An arginine in the cysteine-bearing loop typical of tyrosine phosphatases is the landmark of this site, and nearby lies a helix rich in leucine and isoleucine. The target is a tyrosine-specific protein phosphatase domain-containing protein from a viral metagenome, possibly just one domain of it, and the binder is a helical minibinder of 75 residues. Every structure and every verdict on binding here is computed, not measured.

Target sequence: MLIFNILNILGYSHVSKINNYIYLGNINISQDKSFLEKNSIDVVVNCSKDIPFLTNKTKNYRIAVDDNLSHSSIIIMFRYLKNLIPIINHHLLNNKTILIHCRAGMQRSATFLSGLLMYNLKISKNKSIAMIKKKRKIAFLPYLNFNLAINEYETYLLNNSHLE

Starting binder: MSSKDLSPEQKDELLEKFIKFMAKLYEVLDKNGGEPNSSVVKEVKNTPEFQEFKALYKKYTGGDPDAREFLDYLR

Computed backbone of the complex, before any changes:
Amino acid sequence: MLIFNILNILGYSHVSKINNYIYLGNINISQDKSFLEKNSIDVVVNCSKDIPFLTNKTKNYRIAVDDNLSHSSIIIMFRYLKNLIPIINHHLLNNKTILIHCRAGMQRSATFLSGLLMYNLKISKNKSIAMIKKKRKIAFLPYLNFNLAINEYETYLLNNSHLE
Amino acid sequence: MSSKDLSPEQKDELLEKFIKFMAKLYEVLDKNGGEPNSSVVKEVKNTPEFQEFKALYKKYTGGDPDAREFLDYLR
Repeated sequence: MLIFNILNILGYSHVSKINNYIYLGNINISQDKSFLEKNSIDVVVNCSKDIPFLTNKTKNYRIAVDDNLSHSSIIIMFRYLKNLIPIINHHLLNNKTILIHCRAGMQRSATFLSGLLMYNLKISKNKSIAMIKKKRKIAFLPYLNFNLAINEYETYLLNNSHLE
Repeated sequence: MSSKDLSPEQKDELLEKFIKFMAKLYEVLDKNGGEPNSSVVKEVKNTPEFQEFKALYKKYTGGDPDAREFLDYLR
């Protein structure tokens, strides 16, 4: 597959370890049984409409959204940022290990992770994006496709006293 | 060539062309209402951004990239 050939040539992995509890990756790593078992993945956040879950042994969550810049996709993403992030953050507080992925591991999953870090660490949008890009250089390339959703989520967190 | 054969400068050049190609692909996709159809593929294939990326990718790897494969990743 062309995207994975490009990643290999550029030296980028299918998965990036963001911290001790969070992995960000693409479809390839989401279907890798050895990775899930070796890293004791407890929770899978699947940011796609059609990528299957590899196993029922993980706690599985789906964000059914396309990466197509449509208004509806942005609205759907914002709703999931608002409604799913507290649930996923609860898993982090209980020391669960989480894989967040989409097909390429660049936009949808990175967007959800940005929101999760903002909520969990009480940091700005810009700081969360910088943290992610430090660990996964290809995240948000070519630009922030879900910028409007992330902006609305930051405003939501400010209005609800979740940010510093 | 493999990723082992490329210098950091060559990798940065390929990444730059890849970024420009992806930006054009999303521009064309958005113009077509977010529908990744054959019309989007045809238009992207004729852009200088895709052609420059294709040429550099072929130069460094011998491969021939297909713009349709990228549209499949958006789902």

That arginine is the target's R108, which hydrogen-bonds to the backbone of the binder's tail. The binder's first helix runs from the target's I3, I6 and L10 across P142 to the loop around D67, while its third and fourth helices meet the target's N-terminal helix. Each round mutates the current lead, initially the starting binder, and is compared with it.

What does F18Y do in the binder's first helix? It is predicted to be harmful. Phenylalanine rests against the target's I3 and I6, whereas tyrosine keeps only I6, and the binder's D72 loses its backbone hydrogen bond to the target's R103. A hydroxyl probably fits poorly among these isoleucines.

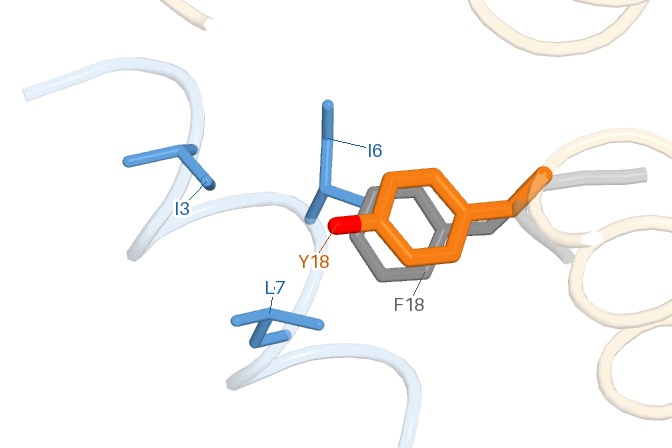
F18Y beside the target's I3, I6 and L7, with the old side chain gray, the new one orange and target residues blue. Dashes in these pictures mark polar contacts in a single prediction; the discussion ignores those that don't recur across predictions.

How does L15V fare, a turn earlier in that helix? The calculation strongly disfavors it. Both side chains touch the target's L10, and the binder's Y73 merely trades the target's M1 for A104, so the contacts do not explain so large a drop. Valine's shorter reach and weaker preference for helices may contribute.

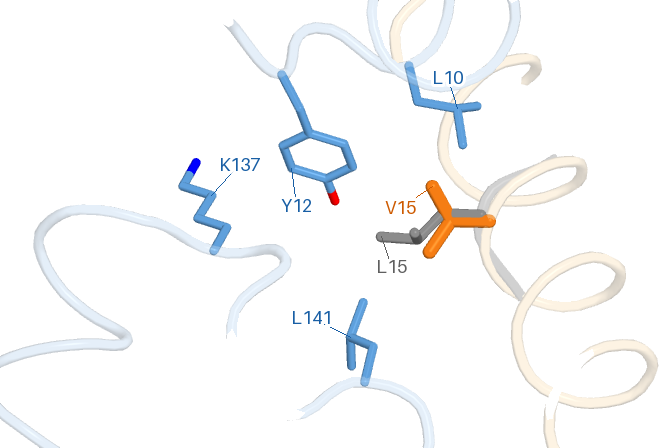
L15V with the target's L10, Y12, K137 and L141.

What about F18Q/L29F, both in the first helix? The pair is predicted to bind far worse. In the current lead, F18 covers the target's I3 and I6, and L29 meets the target's N68. The mutant cannot be placed reliably, so its contacts are unknown. A polar amide seems a poor replacement for the ring, but either mutation could be responsible.

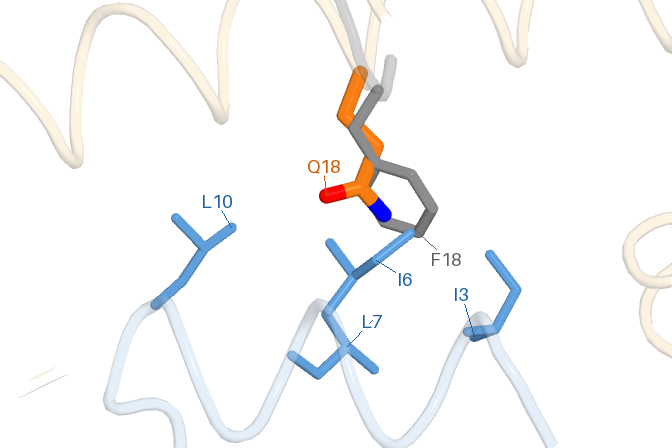
F18Q near the target's I3, I6, L7 and L10.

What comes of A23L/L74Q? This combination is predicted to be highly deleterious. In the first helix, leucine keeps alanine's contact with the target's P142 and adds Y143, but the binder's I19 loses P142 and its Y26 lets go of the target's D67. In the fourth helix, Q74 retains the contacts with D67 but loses the backbone hydrogen bond to the target's R108. Crowding by leucine or a disturbed tail could each explain the result.

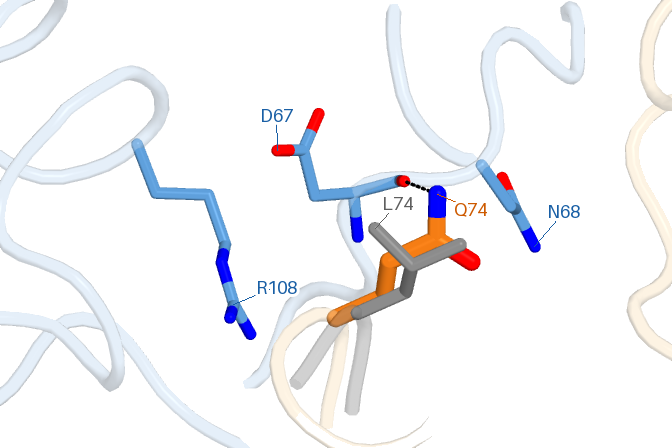
L74Q with the target's D67, N68 and R108.

Does D66G, in the loop before the binder's fourth helix, make a difference? Yes, it is disfavored by the calculation. Aspartate and glycine alike only graze the target's L2, so the contacts offer no explanation. Glycine may make the loop too flexible.

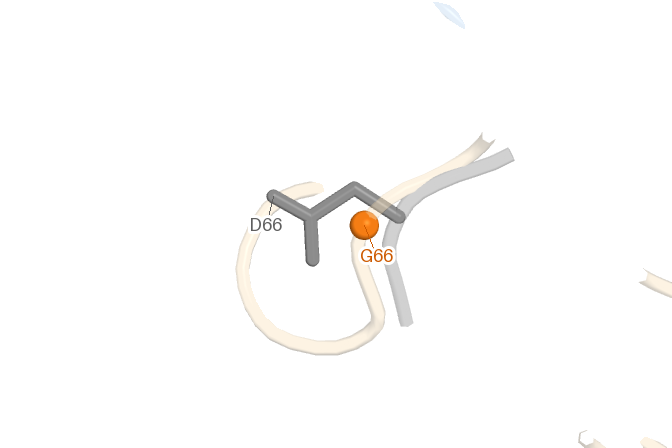
D66G, with no target residue near enough to be drawn.

What happens with Y73D in the fourth helix? It is predicted to bind better and becomes the current lead. Tyrosine lies against the target's M1, I3, F4 and R103, with a backbone hydrogen bond to R108. Aspartate keeps only M1 and I3, but hydrogen-bonds to the backbone of the target's L2 and I3. The first turn of a helix has free amide groups and a partial positive charge, so the carboxylate plausibly caps it. The binder's Y57 also gains a hydrogen bond to the target's N5, and the design is favored even though its D72 and L74 lose their links to the target's R103 and D67, respectively.

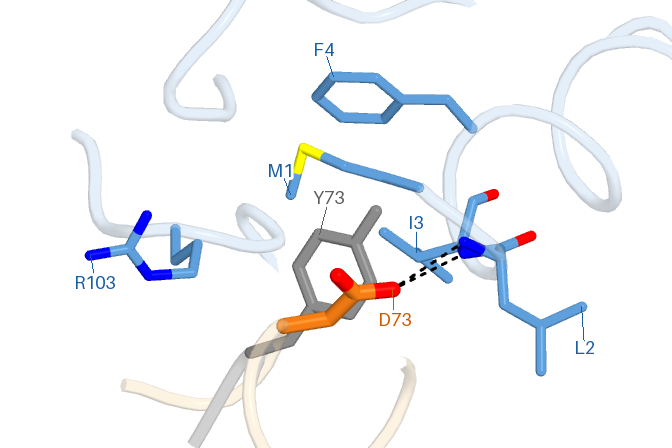
Y73D among the target's M1, L2, I3, F4 and R103.

How does the new lead respond to L14M/D73F? The prediction is that the pair is harmful. In the first helix, position 14 switches from the target's I9 to L10. F73 lies against the target's I3 and R103, much as tyrosine did, and cannot hydrogen-bond to the backbone of L2 and I3. The bond between the binder's Y57 and the target's N5 also disappears. This fits the capping interpretation, although L14M may share the blame.

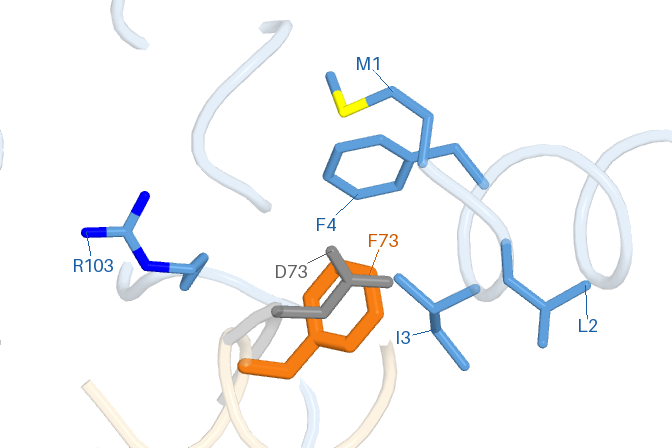
D73F with the target's M1, L2, I3, F4 and R103.

What does R75W do at the binder's C-terminus? Predicted binding becomes much worse. In the current lead, R75 forms a salt bridge with the target's D50, leans on R103 and hydrogen-bonds through its backbone to R103 and R108. Tryptophan gives up all of this and lies against the target's D66 and N68 instead. The bulky, uncharged ring apparently draws the tail away from its polar partners.

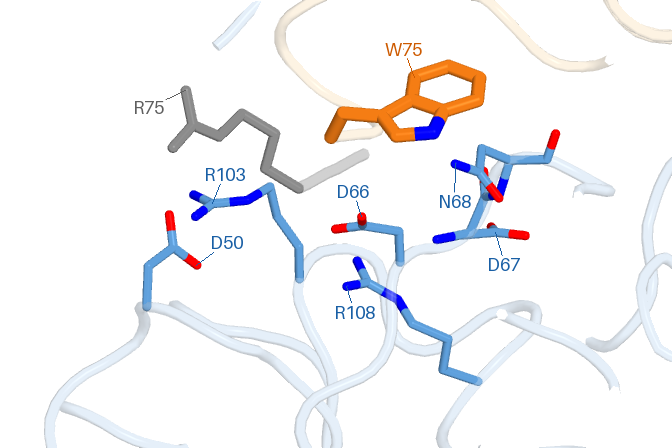
R75W with the target's D50, D66, D67, N68, R103 and R108.

What is the effect of L15H/E27A in the first helix? The calculation disfavors the pair. Histidine keeps leucine's contact with the target's L10 and adds packing and a hydrogen bond with Y12, while position 27 only brushes the target's Y143 before and after. The binder's Y26 and Y57 lose hydrogen bonds to the target's N145 and N5, respectively. Histidine may suit this oily spot less well than leucine, but its effect cannot be separated from that of E27A.

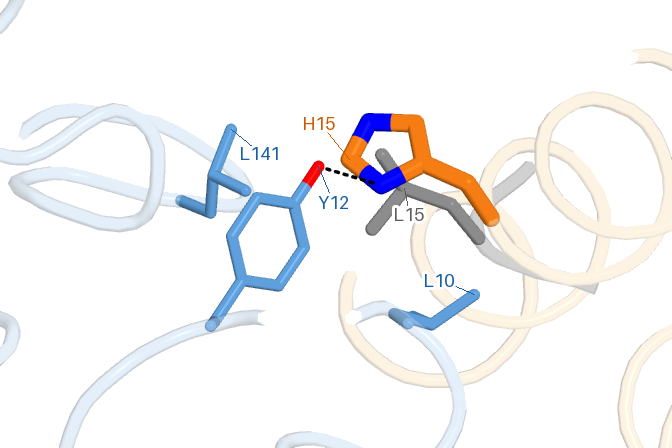
L15H next to the target's L10, Y12 and L141.

How does M1S/D30A turn out? It is predicted to be beneficial, and both mutations join Y73D in the current lead. The binder's first residue has no lasting contact with the target in either form. At position 30 in the first helix, alanine touches the target's L69 just as aspartate did, and the binder's L14 shifts from the target's I9 to L10. Removing a charge beside a leucine and favoring the helix could both help, but neither mutation is tested alone.

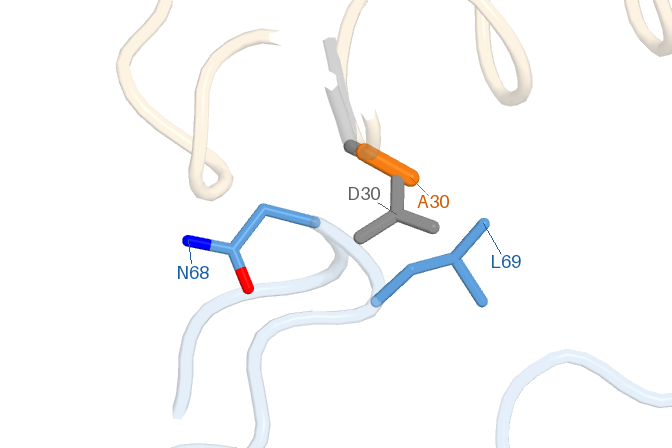
D30A beside the target's N68 and L69.

What does S3H bring to the binder's N-terminal loop? It is predicted to be neutral, so the current lead stands. Serine makes no steady contact, while histidine reaches the target's I9. An extra touch from a probably mobile loop seems to count for little.

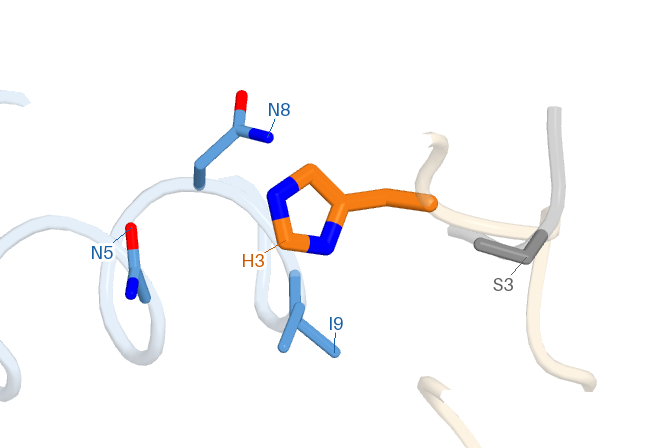
S3H near the target's N5, N8 and I9.

How is E69M received in the fourth helix? It is predicted to be harmless, with no gain, and is not kept. Glutamate rests on the target's L2 and hydrogen-bonds to its backbone, whereas methionine hardly reaches it. The binder's F70 also loses the target's L2 and I3, and its L14 loses L10. These losses leave the unchanged outcome unexplained, though D73 may be enough to cap the target's helix.

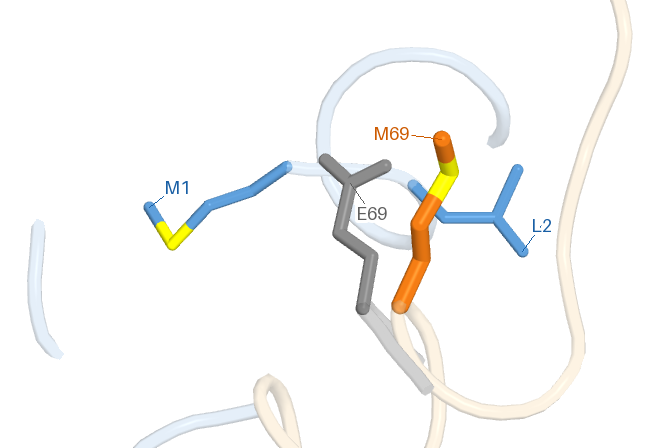
E69M with the target's M1 and L2.

What follows from Y57F in the third helix? The calculation neither favors nor disfavors it, and tyrosine stays. In the current lead, Y57 contacts the target's L2 and I6, and its earlier hydrogen bond to N5 is absent. Phenylalanine contacts L2 and I9. Either ring appears able to cover this nonpolar surface.

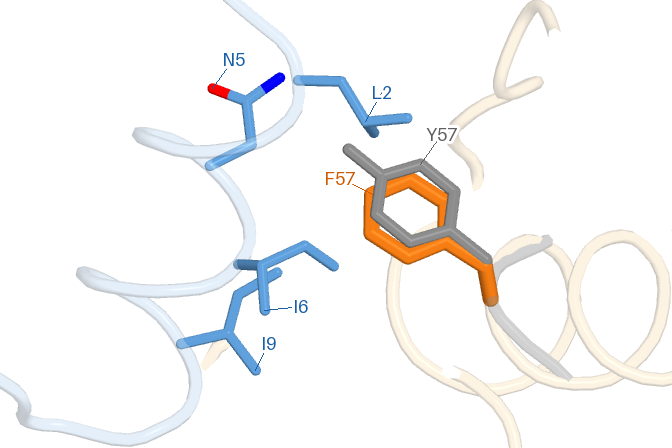
Y57F against the target's L2, N5, I6 and I9.

Does S2I, in the binder's N-terminal loop, change anything? Predicted binding is about the same, and the mutation is set aside. Neither serine nor isoleucine stays in contact with the target, so the added hydrophobic surface has no evident partner.

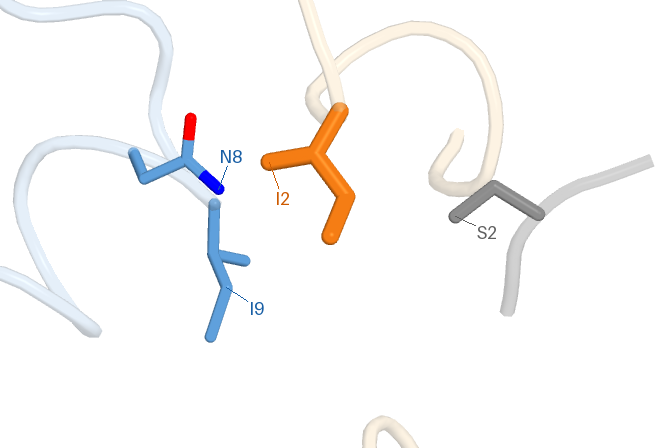
S2I near the target's N8 and I9, with the old binder laid onto the new pose.

And L25M, in the first helix? The predicted effect is neutral, so leucine remains. Neither side chain engages the target consistently, and the helix presumably accommodates either of these similarly sized nonpolar residues.

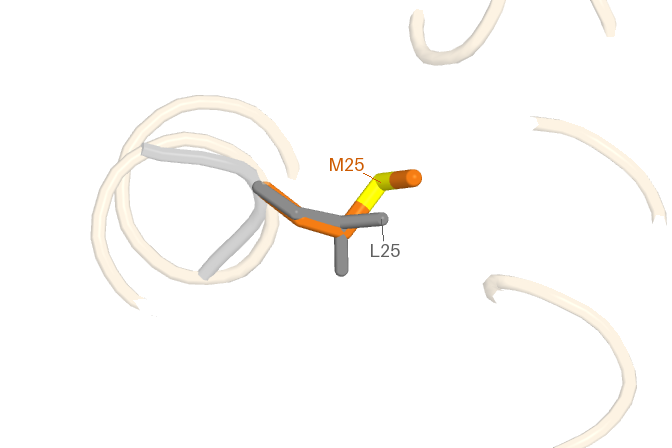
L25M, with no target residue close enough to appear.

What results from S2I/L15R? The pair is predicted to bind worse. The binder's position 2 again makes no steady contact. R15 keeps leucine's contact with the target's L10 and adds a hydrogen bond to Y12, while the binder's R75 loses its backbone bond to the target's R103. Since S2I alone is neutral, L15R is the likely cause. As with histidine, a bond to Y12 does not seem to make up for losing leucine's nonpolar fit.

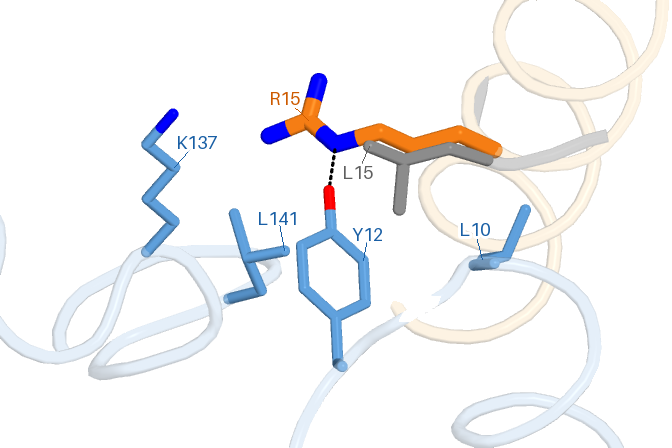
L15R with the target's L10, Y12, K137 and L141.

The best design overall carries M1S/D30A/Y73D. It is predicted to bind far better than the starting binder, and its interface is modelled with confidence.

Final binder: SSSKDLSPEQKDELLEKFIKFMAKLYEVLAKNGGEPNSSVVKEVKNTPEFQEFKALYKKYTGGDPDAREFLDDLR

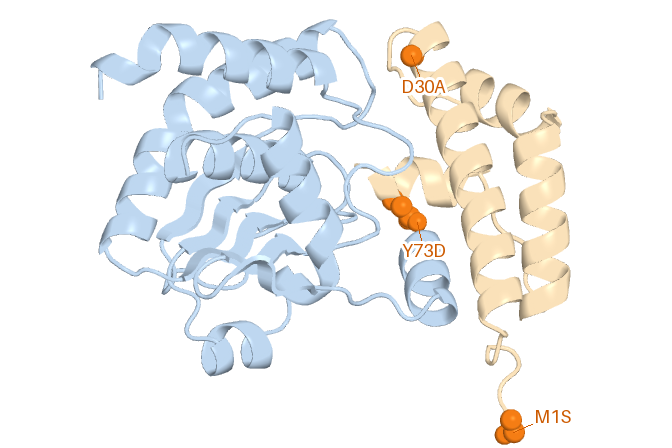
The whole final complex, with the target pale blue, the binder pale orange and the side chains that differ from the start as orange spheres.

So what does this target want from a binder? Along its N-terminal helix, the predictions favor nonpolar side chains: the binder's F18 on the target's I3 and I6, its L15 on L10, and either tyrosine or phenylalanine at binder position 57. At the start of that helix, they favor aspartate at binder position 73 over an aromatic ring, probably as a cap for the backbone of the target's L2 and I3.

Across the site, the modelled interface uses the binder's I19, M22, A23 and Y26 around the target's P142, with Y26 also hydrogen-bonding to the target's D67. Of these, only A23 is varied, and only within a disfavored pair. Alanine at binder position 30, facing the target's L69, is favored in combination with M1S. At the tail, arginine is strongly preferred to tryptophan at position 75, where the backbone engages the target's R103 and R108.

The predictions argue against adding polarity at binder position 18, against valine or polar residues at 15, and against glycine at 66, while the mutations tried at 2, 3, 25 and 69 make little difference. They favor snug hydrophobic packing and well-placed backbone hydrogen bonds over simply reaching more of the target.